# Designing a minibinder for CheW

The target is CheW from Bacillota, a coupling protein that links chemoreceptors to the kinase CheA in bacterial chemotaxis.

Target sequence: MRGRYLTFIVDKQTFGIPIADVVQIVGVQEITEIPELPNYAKGVINLRGSIIPLIDMRIRFHKEEIPYNDRTCIIVTDIGSRSIGLIVEAVDEVTTISDEEISPPPVVSEDYTNKFLTGIGLVNEKIILLIDTRKILLSSDIEKFNEI

The site is built largely from strands, bordered by loops and a short helical turn. The binder, a 76-residue miniprotein, meets it with its second and third helices.

Starting binder: NDAEEEAVARELERVLRRARRALRRFPGARRQIRVFIAFAEEKFELGRRAGDSAAELREFVDGFEEFFDRFLRDLQ

The predicted pose of the binder on its target:
């Protein structure tokens, strides 16, 4: 089976999500902070009448926060229960990844359980960390997002 | 219907022609513009195959055009 992925950069690593999960790509705009949200949630934006929570992917992956710039993108992503915006450092490419090119994520310690990965893509010697969009929000935080 | 869907597809093609011309105007943004073009092509086709209505497809194309025009303004 072959799938089309949008890839993006976070802290020098390349991640991918299925194009089918991507609703839209938008630029950085004014963010409304919501005090009750977890620290990886920067707030919300109003996108054509919909309130979209924004997730800083560096913070979500326990990386040092950096300032946003003109390459920063918001990838509006359907995670099953709602749409959220992923703040990423840069989009990278649209590419095909076949099942033969995907390995299971490595089994590591609890901090490396890969709870958010569906697999590791190896395409033309390039490593792409494939994200399960349904697991971007921590399960312990789901109720906080349901209130908005 | 097929006629409304074809009209939206032609509108997307007009937007993408502008995006392809922008590759020449903004060589420093060429990589990003190529990604936006590829994304729009792929997402539109996926929507068509999933049976999205013409209105849903038009909403996507309009949103992409608005995003892309803003992106170009910010480059200038």
């Amino acid at each position: 089976m072959r799938g089309r992925y949008l890839t993006f950069i976070v802290d020098k690593q390349t991640f991918g999500i299925p194009i089918a999960d991507v609703v839209q790509i938008v630029g950085v705009q004014e963010i409304t902070e919501i005090p009750e949200l977890p620290n990886y949630a920067k707030g919300v934006i109003n996108l054509r009448g919909s309130i979209i929570p924004l997730i800083d992917m560096r913070i979500r992956f326990h990386k040092e926060e950096i300032p946003y710039n003109d390459r920063t993108c918001i990838i509006v992503t359907d995670i099953g229960s709602r749409s959220i915006g992923l703040i990423v450092e840069a989009v990278d490419e649209v590419t095909t990844i076949s099942d033969e090119e995907i390995s299971p994520p490595p089994v590591v310690s609890e901090d490396y359980t890969n709870k958010f990965l569906t697999g590791i893509g190896l395409v033309n010697e390039k490593i792409i960390l494939l994200i399960d969009t349904r697991k971007i929000l921590l399960s312990s935080d789901i109720e906080k997002f349901n209130e908005i | 219907n097929d006629a409304e869907e074809e009209a939206v597809a032609r509108e997307l093609e007009r937007v993408l022609r502008r995006a392809r011309r922008a590759l020449r105007r903004f060589p420093g943004a060429r990589r990003q513009i190529r990604v936006f073009i590829a994304f729009a092509e792929e997402k539109f086709e996926l929507g068509r195959r999933a049976g999205d209505s013409a209105a849903e497809l038009r909403e996507f194309v309009d949103g992409f055009e608005e995003f892309f025009d803003r992106f170009l303004r910010d480059l200038q």

All structures and binding outcomes here come from computation, not measurement. Each variant mutates the current lead, initially the starting binder, and is compared with it.

## Helix 2 and the end of helix 3

Q: Is the E42G variant predicted to enhance binding to the target?

A: No, it greatly reduces predicted binding. The binder's Glu42, on helix 2, rests against the target's Arg4 and Ile19 and forms a salt bridge with Arg4. Glycine only grazes them. The lost charge pair probably matters, and glycine also tends to destabilize helices.

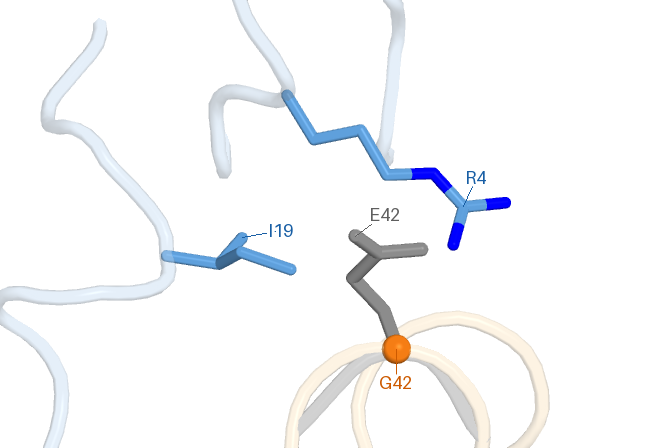
E42G beside the target's Arg4 and Ile19, with the old side chain gray, the new one orange and target residues blue. These views use one predicted model apiece and draw its polar contacts as dashes; the discussion ignores those that don't recur across predictions.

Q: Is predicted binding impaired by D74K?

A: Not at all; it's enhanced, and this variant becomes the current lead. Near the end of helix 3, neither aspartate nor lysine keeps a lasting contact with the target. The contacts don't explain the gain, though the charge reversal may act at a distance.

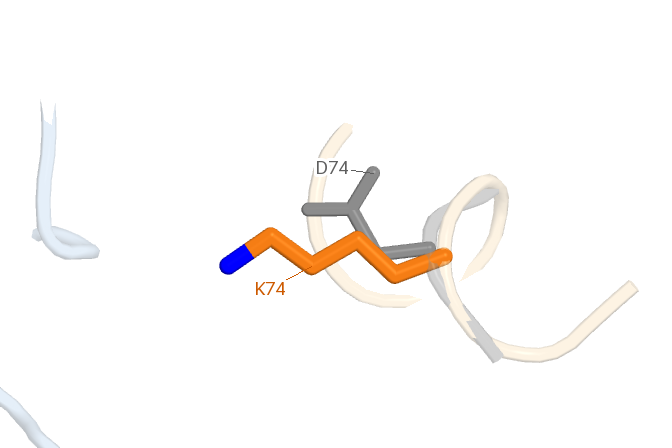
D74K, with no target residue near enough to draw.

Q: How does the F39I variant compare with the current lead in predicted affinity?

A: It falls far short. The binder's Phe39, on helix 2, lies across the target's Ile19, Val22, Gln24 and Ile25. Isoleucine keeps only Ile25 and picks up Leu6, while the binder's Glu42 packs less closely against the target's Arg4. A branched side chain apparently cannot replace the broad ring.

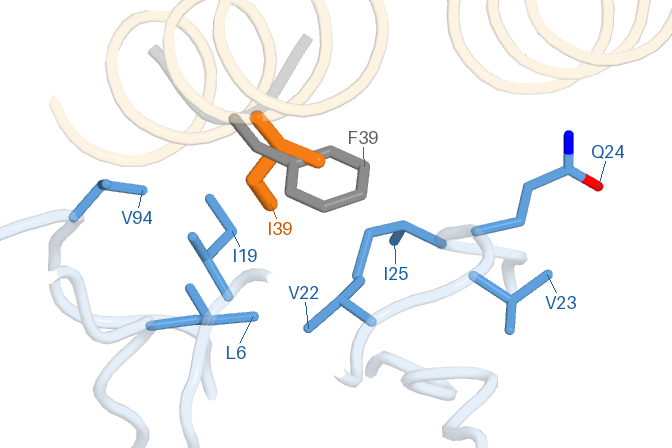
F39I among the target's Leu6, Ile19, Val22, Gln24 and Ile25.

Q: Does E42K tend to improve or spoil modelled binding?

A: It tends to spoil it badly. The variant cannot be placed reliably on the target, so its contacts are unknown. Lysine would bring a positive charge to the target's Arg4, where glutamate forms a salt bridge. Together with E42G, this suggests a need for an acidic side chain.

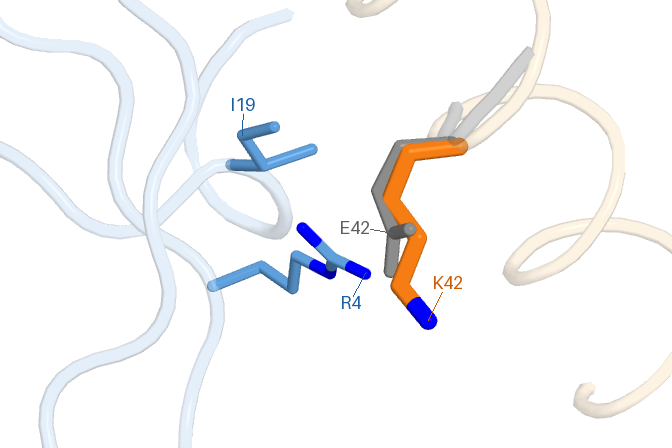
E42K near the target's Arg4 and Ile19.

## Around the target's Ala20 and Gln24

Q: Would the F60I variant be expected to bind less well than the current lead?

A: Yes, less well. The binder's Phe60, on helix 3, leans against the target's Gln24, a contact isoleucine fails to hold. The binder's Lys43 also loses its hydrogen bonds to the backbone of the target's Ile19 and Ala20, so the ring may help position its neighbors.

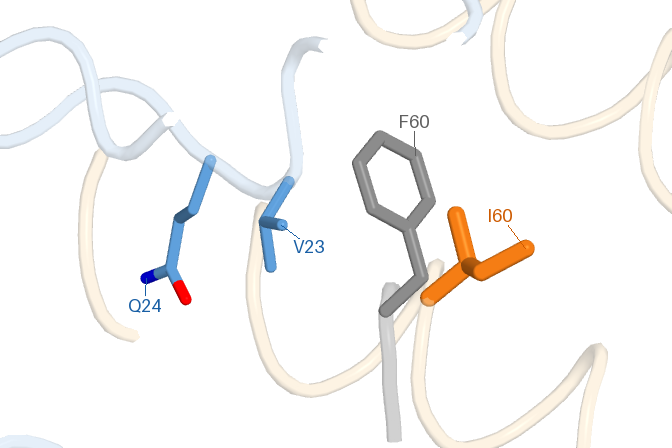
F60I near the target's Val23 and Gln24.

Q: Does the F64L variant enhance predicted binding?

A: No, it reduces it. At this helix 3 position, both phenylalanine and leucine merely brush the target's Gln24. Elsewhere, the binder's Lys74 gains a hydrogen bond to the target's Val28 backbone, while the binder's Phe36 loses contact with the target's Ile25 and Cys73. Any effect is probably indirect.

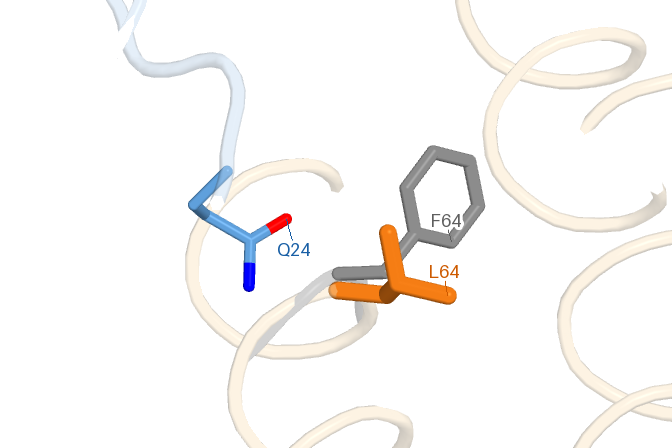
F64L beside the target's Gln24.

Q: Is modelled binding impaired by K43Q?

A: Yes, severely. The binder's Lys43, on helix 2, lies along the target's Ile19 and donates hydrogen bonds to the backbone of Ile19, Ala20 and Val22. With glutamine, no dependable binding arrangement emerges. Its shorter, neutral side chain probably suits these carbonyl oxygens less well than lysine's charged tip.

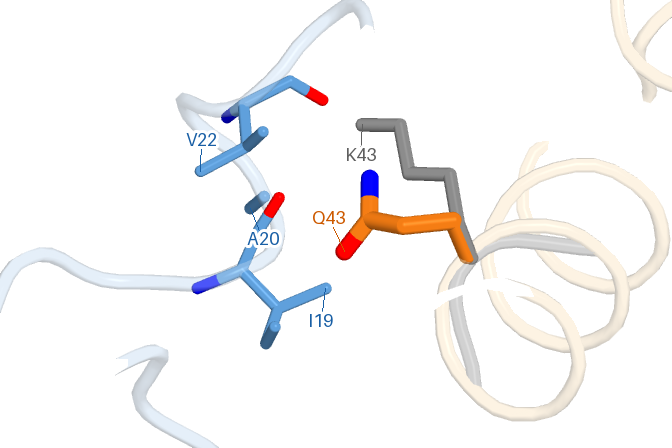
K43Q, laid onto the earlier design's pose, with the target's Ile19, Ala20 and Val22.

Q: How does the predicted affinity of the F64T variant compare with the current lead's?

A: It matches closely, and the lead is unchanged. Threonine hydrogen bonds to the target's Gln24, which phenylalanine only skims, and the binder's Glu59 gains a salt bridge with the target's Arg48. The binder's Phe36 loses the same contacts as in F64L, so the new polar interactions may be compensating.

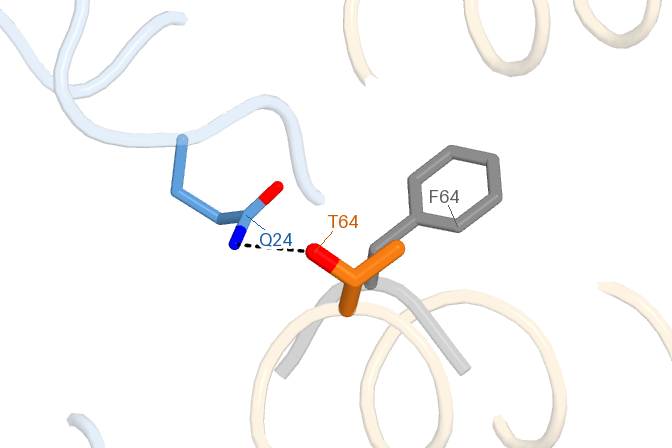
F64T beside the target's Gln24.

Q: Is F60Q predicted to improve or spoil binding?

A: It is predicted to spoil it greatly. Like isoleucine, glutamine gives up the ring's contact with the target's Gln24, and the binder's Phe36 slips away from the target's Ile25 and Cys73. Glutamine's larger penalty suggests that nonpolar bulk matters here, with an aromatic ring serving best.

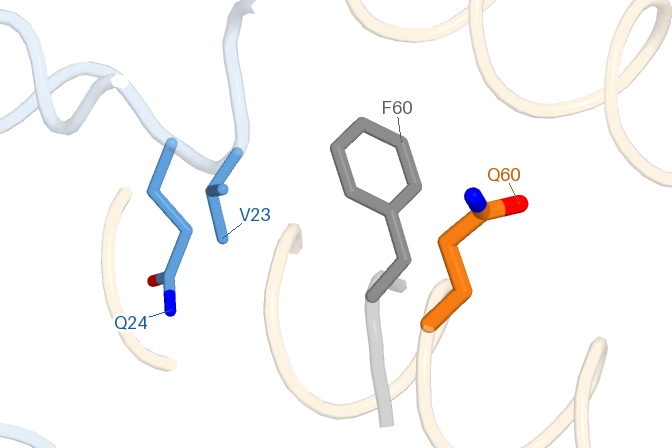
F60Q near the target's Val23 and Gln24.

## The target's Ile25 and its surroundings

Q: Would the F36V variant bind less well than the current lead in the predictions?

A: Yes, far less well. The binder's Phe36, on helix 2, covers a hydrophobic patch formed by the target's Ile25, Cys73 and Val91. Valine makes only a glancing contact with Ile25 and seems too short to bury that surface.

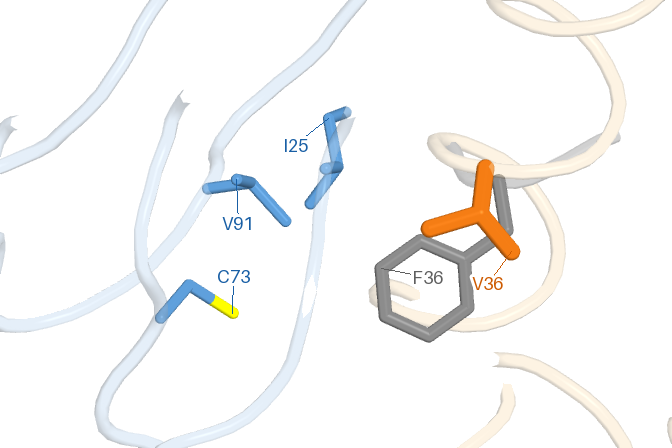
F36V with the target's Ile25, Cys73 and Val91.

Q: Is the K43M variant expected to enhance binding?

A: No, it sharply reduces predicted binding, and its position on the target is uncertain. Methionine is long and flexible like lysine, but cannot donate its hydrogen bonds to the backbone of the target's Ile19, Ala20 and Val22. Since neither length nor glutamine's neutral polarity suffices, the charged amine is probably what counts.

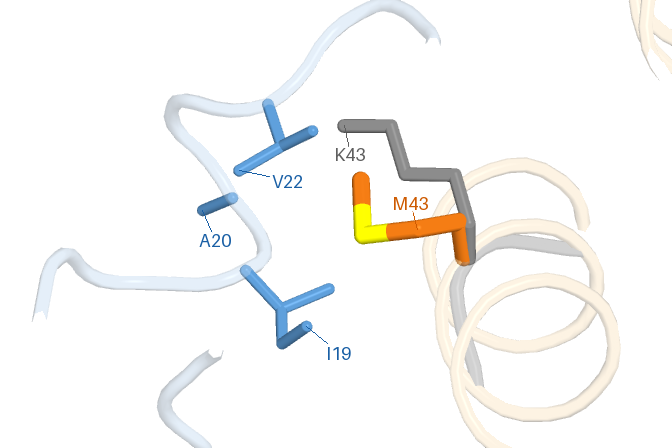
K43M, laid onto the earlier design's pose, with the target's Ile19, Ala20 and Val22.

Q: Is predicted binding impaired by F67Y?

A: Not at all; it's enhanced, and the variant becomes the current lead, now carrying D74K and F67Y. On helix 3, phenylalanine touches the target's Ile25 and Val26, whereas tyrosine spreads over Gln24, Val26, Leu47 and Arg48. A hydroxyl-bearing ring plausibly suits this partly polar surface. The binder's Glu59 also gains a salt bridge to the target's Arg48, and the binder's Arg70 and Lys74 hydrogen bond to the target's Gln29 and Val28 backbone, respectively.

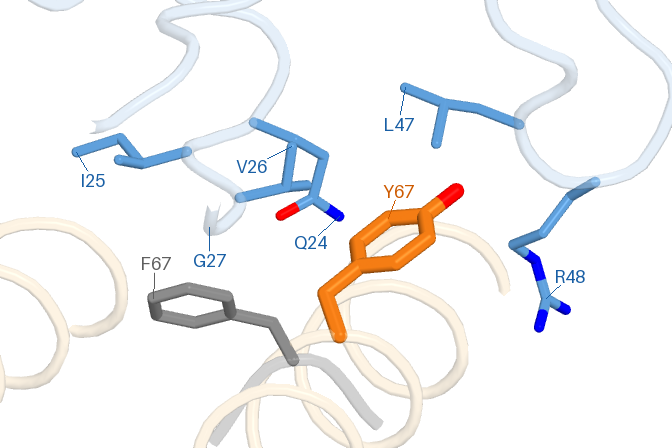
F67Y among the target's Gln24, Ile25, Val26, Leu47 and Arg48.

## Along both contact helices

Q: How does the Q32R variant compare with the current lead in computed affinity?

A: It matches closely and is not carried forward. The binder's Gln32, on helix 2, lightly touches the target's Asp70, Arg71 and Val91. Arginine lies against Arg71 and hydrogen bonds to the Asp70 backbone. However, the binder's Arg31 moves near the target's similarly charged Lys126, which may offset any benefit.

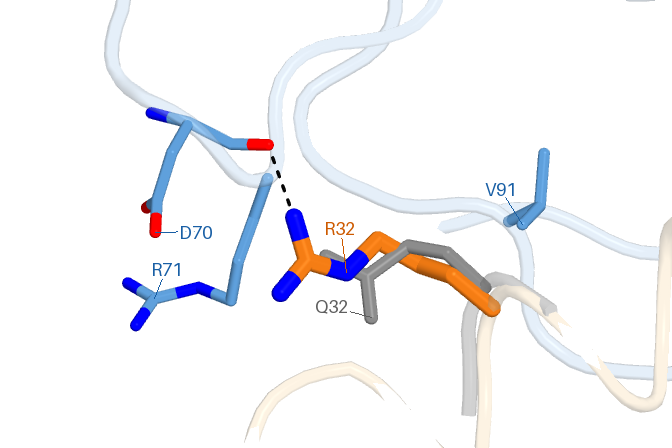
Q32R near the target's Asp70, Arg71 and Val91.

Q: Does Q32M tend to improve or spoil predicted binding?

A: It seems to do neither, so the lead stays. Methionine firms up glutamine's faint contact with the target's Arg71. With polar, charged and nonpolar side chains faring alike, this position appears to contribute little.

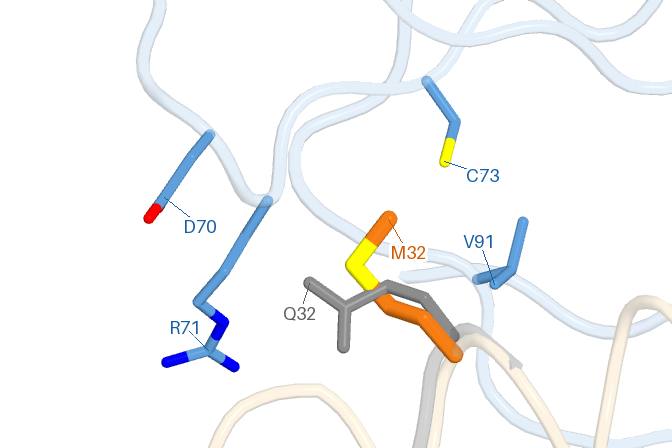
Q32M near the target's Asp70, Arg71, Cys73 and Val91.

Q: Would the V35Y variant be predicted to bind less well than the current lead?

A: Yes, much less well. The binder's Val35, on helix 2, sits against the target's Val91 and Asp92. Tyrosine keeps both and adds Glu93, but the binder's Phe36 loses the target's Cys73. The bulky ring may crowd the strand and disturb the packing next door.

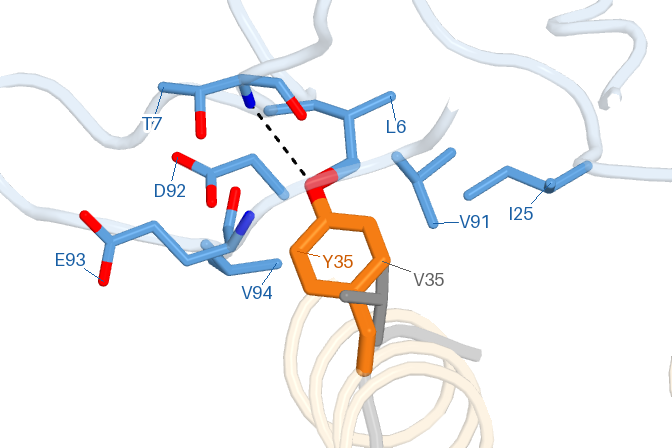
V35Y beside the target's Val91, Asp92 and Glu93.

Q: Does the K74S variant enhance modelled binding?

A: No, it is essentially unaltered, and lysine stays. Serine drops the hydrogen bond to the target's Val28 backbone and makes no lasting contact of its own. That bond therefore looks dispensable, and the benefit of D74K may come mainly from removing aspartate.

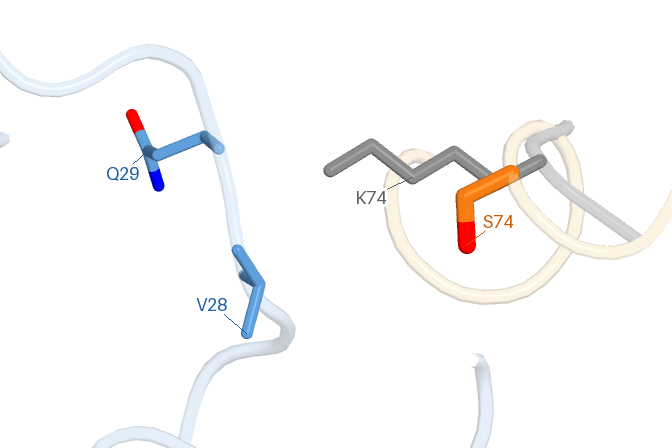
K74S near the target's Val28 and Gln29.

Q: Is computed binding impaired by L46F?

A: Yes, heavily. The binder's Leu46, on helix 2, nestles against the target's Ile19 and Ala20. Phenylalanine leaves them for Met1, and the binder's Glu42 loses its packing against the target's Arg4. The ring seems too large for the space leucine occupies.

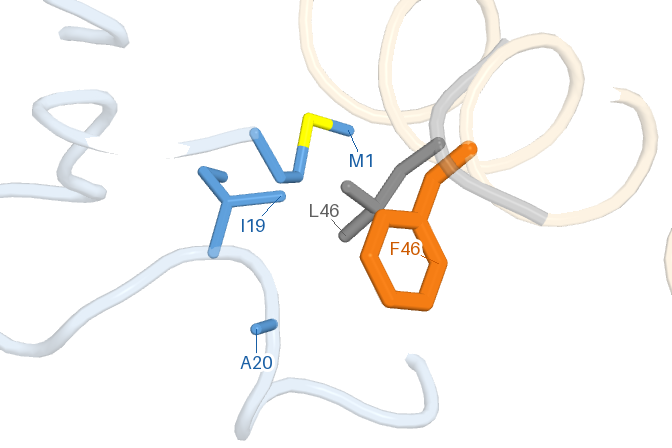
L46F with the target's Met1, Ile19 and Ala20.

Q: How does the F39Y variant compare with the current lead in expected affinity?

A: It falls far short. Tyrosine keeps phenylalanine's contacts with the target's Val22, Gln24 and Ile25 and adds hydrogen bonds to the backbone of Val22, Val23 and Gln24. Yet the binder's Phe60 lets go of the target's Gln24, and the binder's Lys43 loses its bond to the target's Ile19 backbone. Accommodating the hydroxyl apparently costs more than its bonds repay.

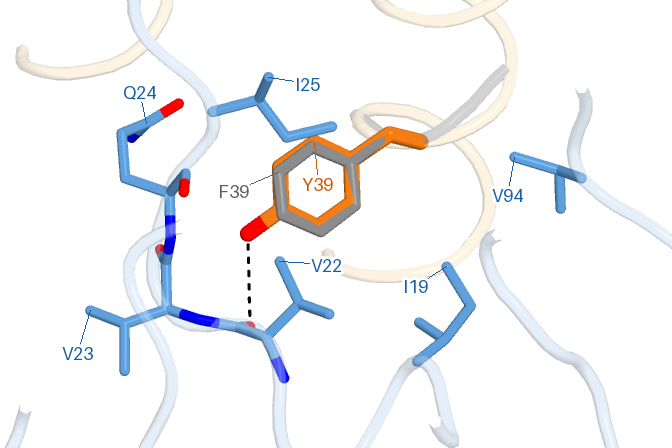
F39Y among the target's Ile19, Val22, Val23, Gln24 and Ile25.

## The resulting complex

The best design combines D74K and F67Y. It is predicted to bind far better than the starting binder, and its interface is modelled with confidence.

Final binder: NDAEEEAVARELERVLRRARRALRRFPGARRQIRVFIAFAEEKFELGRRAGDSAAELREFVDGFEEYFDRFLRKLQ

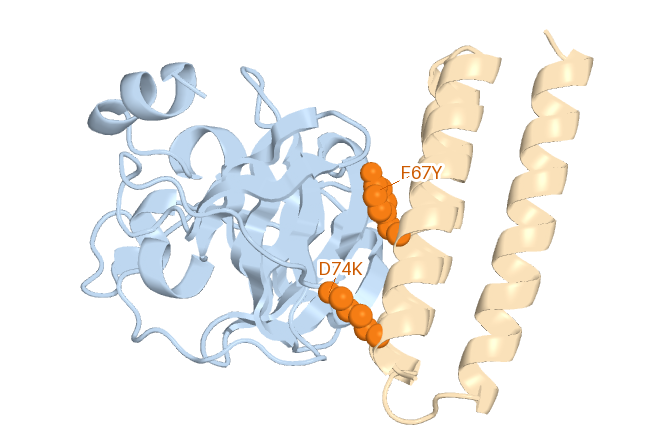
The whole final complex, with the target pale blue, the binder pale orange and side chains that differ from the start as orange spheres.

## What CheW wants from a binder

On the binder's helix 2, the predictions favor phenylalanine at 36 and 39, covering the surface around the target's Ile25. Beside them they favor compact Val35 and aliphatic Leu46. They also favor precisely placed charges: the binder's Glu42 opposite the target's Arg4, and the binder's Lys43 at the backbone of the target's Ile19, Ala20 and Val22.

On helix 3, they favor Phe60 against the target's Gln24 and Tyr67 reaching the target's Val26, Leu47 and Arg48. Binder position 74 accepts lysine or serine, position 64 phenylalanine or threonine, and position 32 glutamine, arginine or methionine.

The predictions disfavor shrinking the rings at binder positions 36, 39 and 60, removing the charges at 42 and 43, and placing aromatics at 35 or 46. Tyrosine at 39, leucine at 64 and aspartate at 74 also fare worse. Added contacts seem to help only when the neighboring interactions that carry the interface survive.